The site on this small heat shock protein (SHSP) domain from Sulfolobaceae posed a mixed chemical problem. Its strands presented backbone groups available for hydrogen bonding, with valines and an isoleucine set among lysines and an aspartate. A binder, here a nanobody, had to cover the nonpolar surface while accommodating the charges beside it.

Target: MITMPAFKDLYEMIRQLMDEEEEEIENTINEAEKEIEGMIPLYTRYEEGGSLYYIIDVPFINYSTVYVKIEKNHLDFSCQDKKQRKYTLRIKIPEKYQNYDVKVINRKGFVKIVLSKT

Starting nanobody: EVQLVESGGGLVQPGGSLRLSCAASGFNINLYSMAWFRQAPGKEREGVSGINMARGSTYYADSVKGRFTISSDNAKNTVYLQMNSLRPEDTAVYYCARSELFTNRLLDLSKYDYWGKGTLVTVSS

In silico complex, binder last:
């Protein structure tokens, strides 16, 4: 049974529940976006010996799902892990390297992409 | 283990057509450059056509431009060479080759590290 002082407490409780529901809805939308677009993997970029290296870290990567597409000025990478979570990454290729040969090397837990002079 | 198996060769009359297939196993063709080379008796092996899967680019030797078309079916992990308007000088063993490099030098033999056994194409009346 609710008393008259509880009207104020009830109003505050309802508002808190509405805020919590809104946060839960927002989290659900964010998770759905990740399933559609995929997650952005961590990566490192470095230069050595005139070549450009990208190390893309995807724990438990499923190598059969690795896909690479090279446009004029960027590289698109995608894959899934063993739980079928999608990863996507777009990397802008510096002008110096845009016509270099590209090699994709699969390693345990990461993919190495090497841009090297032809 | 990596395998490239060519098929579709045979005897055809001048002006005819053939479609060669290169079925790949042990790797995904979409992570490689693929090409067709040919070798006629007594001649050096020469590039015919190539495809850089990641760049979506193709290249053709001048002697086959407009007559030959390279293509792929990633779902079947297979590369094709459609050969139209065949001539006696197209007679050769045709080889499928793979490069681990997405290279713009698609007909450069030194870029290819794995080769099929070849399929014979004979163009004769």
């Amino acid at each position: 049974m609710i008393t008259m002082p509880a009207f104020k407490d009830l109003y505050e409780m309802i508002r808190q529940l509405m805020d919590e529901e809104e946060e839960e809805i927002e989290n659900t939308i964010n998770e759905a976006e990740k399933e559609i677009e995929g997650m952005i993997p961590l990566y490192t970029r470095y230069e050595e010996g005139g070549s450009l290296y990208y190390i893309i870290d995807v724990p438990f990567i499923n190598y059969s799902t690795v896909y690479v597409k090279i446009e004029k000025n960027h590289l698109d990478f995608s894959c899934q892990d063993k739980k079928q979570r999608k990863y996507t990454l777009r990397i802008k290729i510096p002008e110096k390297y845009q016509n270099y040969d590209v090699k994709v090397i699969n390693r345990k837990g990461f993919v190495k992409i090497v841009l090297s002079k032809t | 283990e990596v395998q490239l198996v060519e098929s579709g060769g045979g005897l055809v009359q001048p002006g005819g057509s053939l479609r060669l297939s290169c079925a790949a196993s042990g790797f995904n063709i979409n992570l490689y450059s693929m090409a067709w080379f040919r070798q006629a008796p007594g001649k050096e092996r020469e590039g015919v056509s190539g495809i850089n899967m990641a760049r979506g680019s193709t290249y053709y030797a001048d002697s086959v431009k407009g007559r030959f078309t390279i293509s792929s079916d990633n779902a079947k992990n297979t590369v094709y060479l459609q050969m139209n308007s065949l001539r006696p000088e197209d007679t050769a063993v045709y080889y499928c080759a793979r490069s681990e490099l997405f290279t713009n030098r698609l007909l450069d033999l030194s870029k290819y590290d794995y080769w099929g056994k070849g399929t014979l194409v004979t163009v004769s009346s």

All structures were computed rather than measured, so every effect on binding is a prediction. Residues are numbered sequentially along each chain, not by an antibody scheme. Each step mutated the incumbent, the best design up to that point, and mutations were carried forward only when a variant replaced it.

## Step 1: L101

L101->R replaced a CDR3 leucine that rested against target D101 and K103. The change was predicted to hurt binding severely. No reliable bound arrangement emerged, so contacts could not explain why arginine fared poorly in this background.

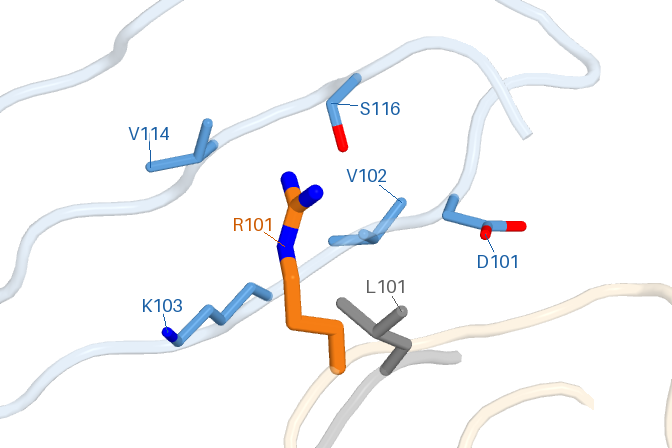
L101->R laid onto the earlier pose, with the old side chain gray, the new one orange and target residues, including D101 and K103, blue. Dashes in these pictures mark polar contacts in a single prediction; the text counts only contacts that most of the models share.

## Step 2: N28, M53, F102

N28->P, M53->T and F102->L came together. N28 grazed target S64, M53 had no lasting contact, and F102 lay against target I70 and V102, sharing a backbone hydrogen bond with the latter. Modelling placed the variant far above the starting design, making it the incumbent.

L102 kept the phenylalanine's contacts, P28 and T53 had no stable partners, and binder L31 now reached target V104. The smaller leucine may have let the loops settle more closely, but no mutation was tested separately.

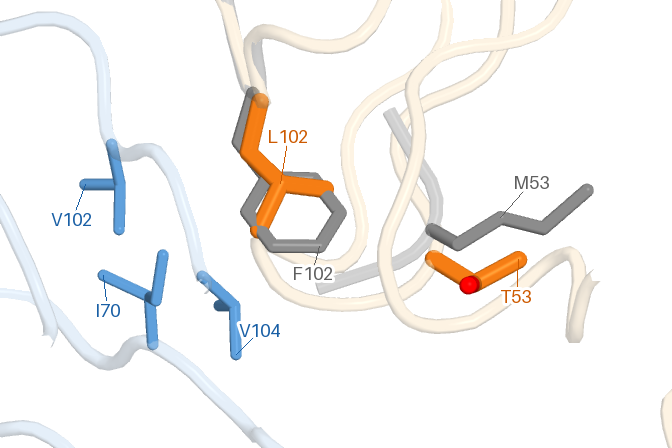
F102->L and M53->T, with target I70, V102 and V104.

## Step 3: N30, L31, A54

Next came N30->K, L31->V and A54->Y. N30 skimmed target V66, Y67 and V68, and L31 touched target V66, V68 and V104. A54 sat against target V68 and I70, with a backbone hydrogen bond to I70. With these mutations, the target was expected to find the nanobody a much looser partner. The variant had no dependable pose. Tyrosine may have crowded the paired backbones, though either CDR1 mutation could have contributed.

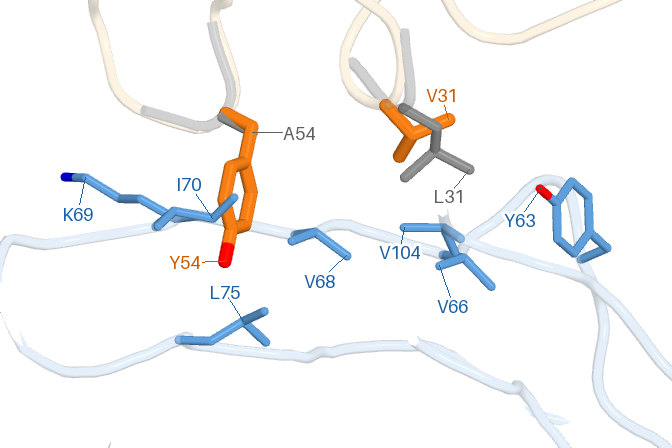
A54->Y and L31->V laid onto the earlier pose, with target V66, V68, I70 and V104.

## Step 4: L31, L101, T103

This step combined L31->W, L101->H and T103->Y. L31 covered target V66, V68 and V104, L101 met target D101 and K103, and T103 hydrogen-bonded to that same aspartate. The changes greatly weakened predicted binding. Three new aromatic rings may have been hard to accommodate, but there was no credible complex to inspect.

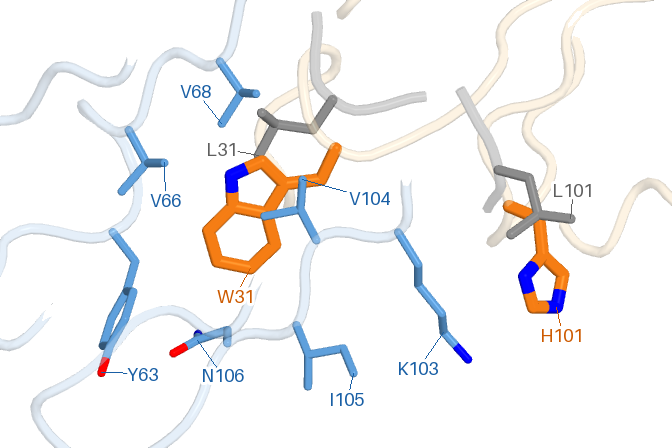
L31->W and L101->H, with target V66, V68, K103 and V104.

## Step 5: S33, A54, S57, K111

The mutations were S33->A, A54->G, S57->T and K111->R. Neither serine had a steady partner, while A54 lay against target V68 and I70 and K111 formed a salt bridge with target D101. The prediction put this set far below the incumbent, with its placement unresolved. Glycine would remove a packing methyl group and loosen CDR2, one possible cause among the four changes.

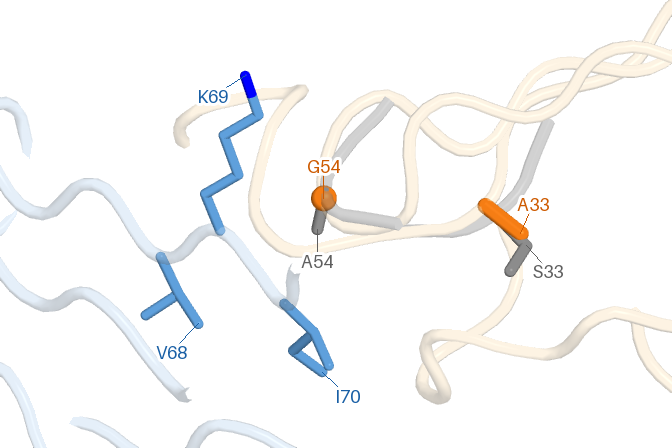
A54->G and S33->A, with target V68, K69 and I70.

## Step 6: P28, L101, L102

P28->T and L101->E accompanied the reversion L102->F. P28 made no persistent contact, L101 touched target D101 and K103, and L102 touched target I70 and V102. So altered, the nanobody was modelled as a far looser partner and found no convincing pose. Repulsion between the glutamate and target D101 was plausible, but could not be separated from undoing part of step 2.

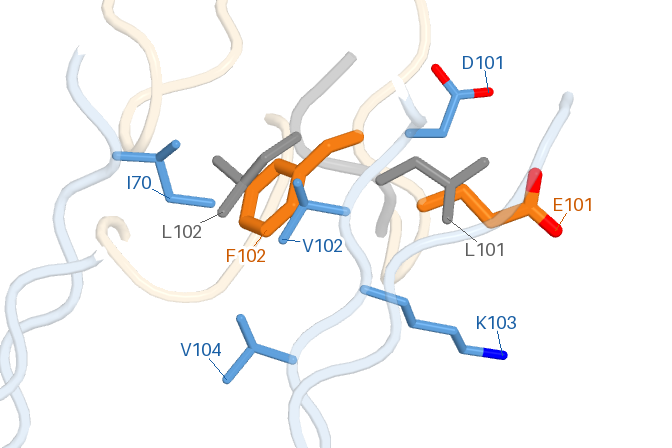
L102->F and L101->E, with target I70, D101, V102 and K103.

## Step 7: G56

G56->D added a carboxylate at a CDR2 position that had no regular contact with the target. The change helped predicted binding, and the variant became the incumbent.

D56 formed a salt bridge with target K69. That pairing probably outweighed both the nearby negative charge of target E71 and the loss of two packing contacts, binder L31 with target V104 and binder A54 with target I70.

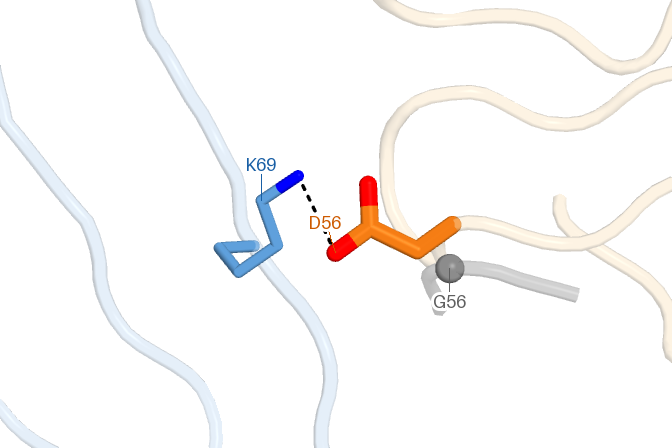
G56->D, with target K69.

## Step 8: A54, E100, L102

A54->Q, E100->Q and L102->M were made together. A54 and L102 held backbone hydrogen bonds to target I70 and V102 respectively, L102 packed against both, and E100 formed a salt bridge with target K103. Modelling ranked the variant far beneath the incumbent.

Both backbone bonds survived and Q54 touched target I70, but Q100 let go of target K103 and M102 no longer reached target I70. These losses may have outweighed new CDR1 contacts with target Y67, V68 and V104.

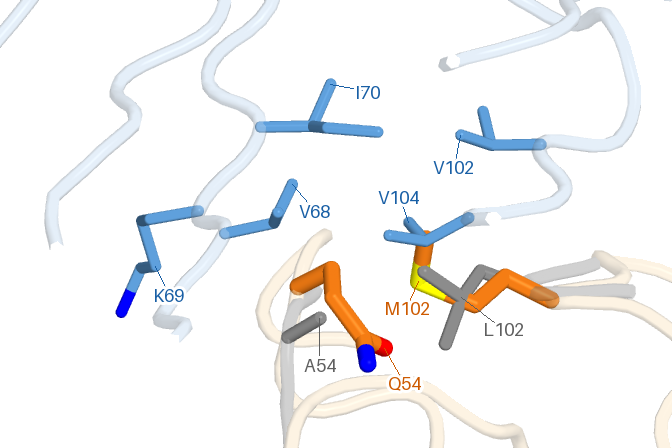
L102->M and A54->Q, with target V68, I70 and V102.

## Step 9: E100

E100->D shortened the CDR3 side chain that lay along target K103 and paired with its charge. The target was predicted to find this an essentially unchanged partner, so the incumbent stayed. D100 preserved the packing and the salt bridge, and binder L31 regained target V104. Either acid apparently could reach the flexible lysine.

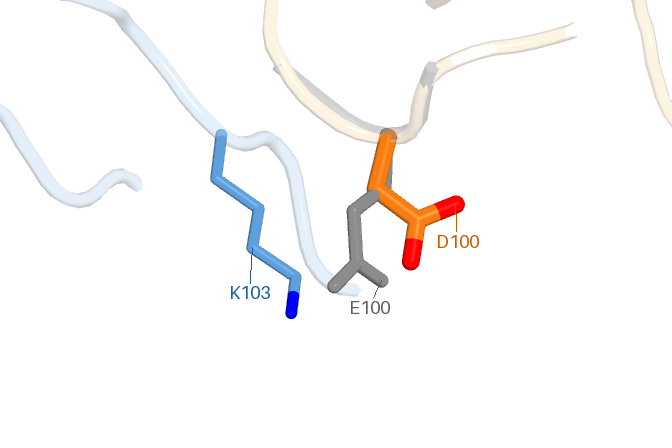
E100->D, with target K103.

## Step 10: L31, R55, L102, T103

L31->P, R55->Y, L102->I and T103->L spanned all three CDRs. L31 touched target V66 and V68, and L102 touched target I70 and V102. R55 leaned on target I70 and hydrogen-bonded to the backbone of target Y100, while T103 bonded to target D101. The changes sharply reduced computed binding, leaving no trustworthy pose. Lost side-chain hydrogen bonds or a proline-distorted CDR1 could have been responsible.

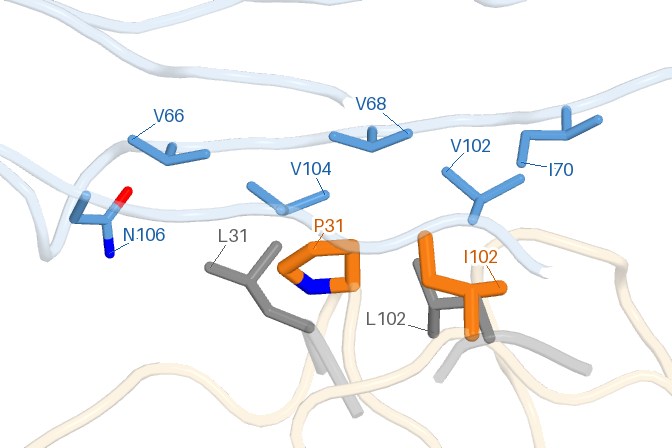
L102->I and L31->P, with target V66, V68, I70 and V102.

## Step 11: E100, L101, L102, N104

E100->I, L101->F, L102->R and N104->L rewrote much of CDR3. E100 paired with target K103, the leucines covered target I70 and D101 through K103, and N104 brushed target N99 and D101. The prediction fell far below that of the incumbent, without a well-defined complex. Removing a salt bridge while bringing a charge onto nonpolar surface was a likely burden.

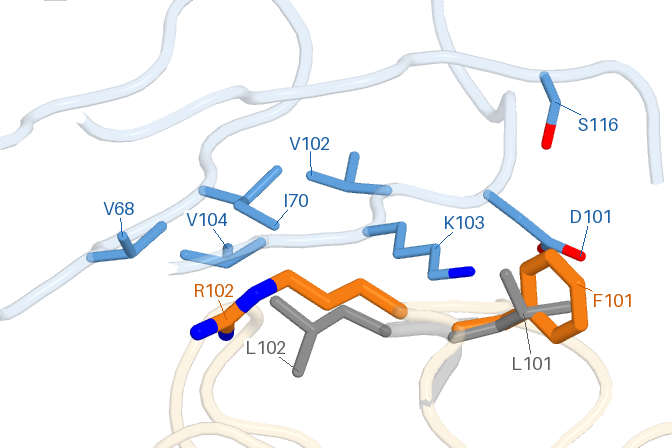
L102->R and L101->F laid onto the earlier pose, with target I70, D101, V102 and K103.

## Step 12: D56, L101, T103

This step made D56->E, L101->V and T103->V. D56 paired with target K69, L101 rested on target D101 and K103, and T103 hydrogen-bonded to target D101. The resulting nanobody was expected to be a much looser partner.

E56 and V101 kept the corresponding salt bridge and packing, and CDR1 gained contacts. However, V103 could only pack against target D101, and binder E100 lost its packing on target K103. Trading a hydroxyl for a methyl beside a carboxylate may have been costly, although that exchange was not isolated.

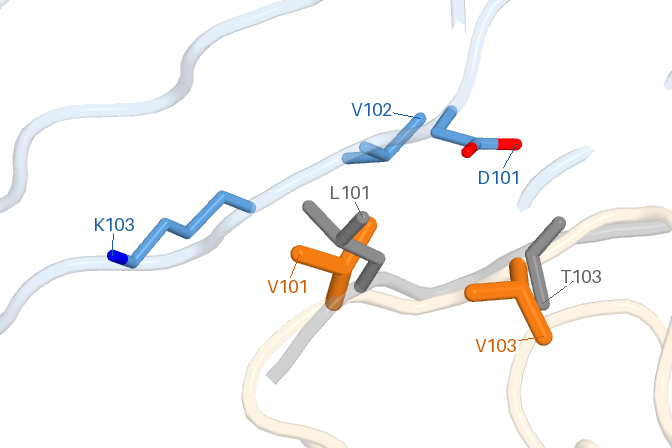
L101->V and T103->V, with target D101, V102 and K103.

## Step 13: F27, L31, E100, L101

F27->Y and L31->T joined E100->D and L101->R. F27 had no stable contact, L31 touched target V66 and V68, E100 paired with target K103, and L101 lay on target D101 and K103. The changes improved predicted binding, and all four passed into the new incumbent.

R101 formed a salt bridge with target D101 and a hydrogen bond to the backbone of target T118, despite the like charge of target K103 nearby. D100 now only grazed that lysine, and binder L102 lost target I70. In CDR1, Y27 brushed target Y63, P28 met target S64 and T31 touched target V66 and V104. Binder N30 settled against target Y67 and bonded to the backbone of target V68.

Alone in earlier backgrounds, L101->R had been strongly unfavorable and E100->D neutral, so the gain seemed to depend on the surrounding residues.

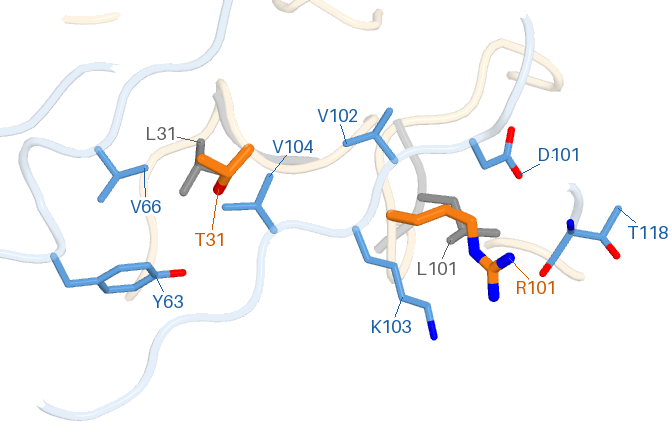
L101->R and L31->T, with target V66, D101, K103, V104 and T118.

## Step 14: A54

A54->K replaced the alanine that nestled against target V68 and I70 and shared a backbone hydrogen bond with I70. Modelling placed the mutant far below the incumbent and could not position it reliably. With the backbones so close, a long, charged side chain probably fitted less well than a methyl group.

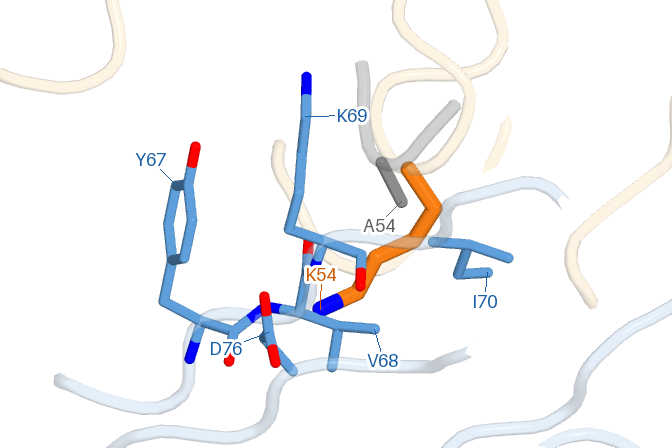
A54->K laid onto the earlier pose, with target V68, K69 and I70.

## Step 15: N30

N30->L replaced an asparagine that lay against target Y67 and V68 and hydrogen-bonded to the V68 backbone. With leucine there, the target was predicted to find the nanobody a far looser partner. No clear pose resulted. Leucine is similar in size but lacks the amide, which suggested that the hydrogen bond mattered.

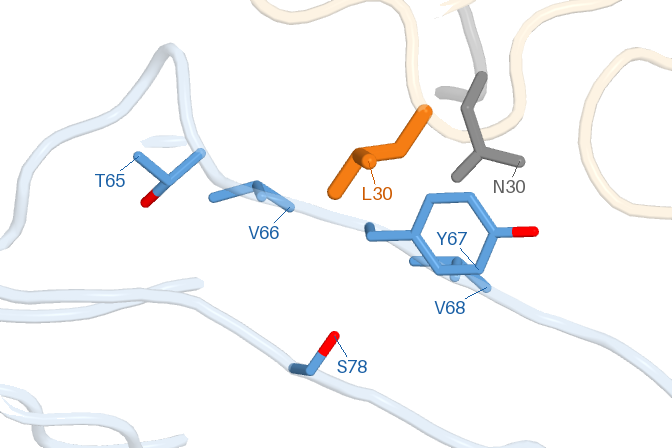
N30->L laid onto the earlier pose, with target V66, Y67 and V68.

## The resulting design

The best design came from step 13. It was predicted to bind far better than the start, through a confidently modelled interface, and carried F27->Y, N28->P, L31->T, M53->T, G56->D, E100->D, L101->R and F102->L.

Final nanobody: EVQLVESGGGLVQPGGSLRLSCAASGYPINTYSMAWFRQAPGKEREGVSGINTARDSTYYADSVKGRFTISSDNAKNTVYLQMNSLRPEDTAVYYCARSDRLTNRLLDLSKYDYWGKGTLVTVSS

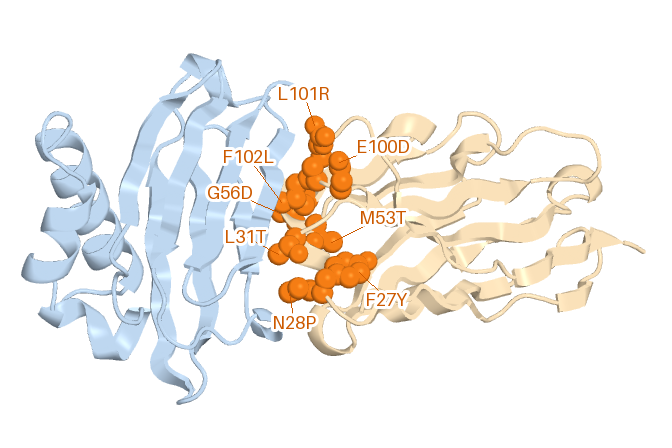
The whole final complex, with the target pale blue, the binder pale orange and side chains that differ from the start as orange spheres.

The predictions favored a binder that hydrogen-bonded to the target's backbone at several points: N30 to target V68, A54 to target I70, R55 to target Y100 and L102 to target V102. Single mutations supported an amide at binder position 30 and a small side chain at 54, where every variant lacking alanine fared much worse. Leucine at 102 and leucine or threonine at 31 suited the nonpolar surface, although that evidence came from combined mutations.

Around these contacts, the models preferred complementary polar groups: an aspartate at binder position 56 for target K69, and the T103 hydroxyl and K111 charge for target D101. Binder position 100 accepted either acid, while 101 took leucine or, depending on context, arginine. The predictions argued against bulk at 54, a nonpolar replacement at 30, and combinations that stripped away the polar partners of target D101 and K103.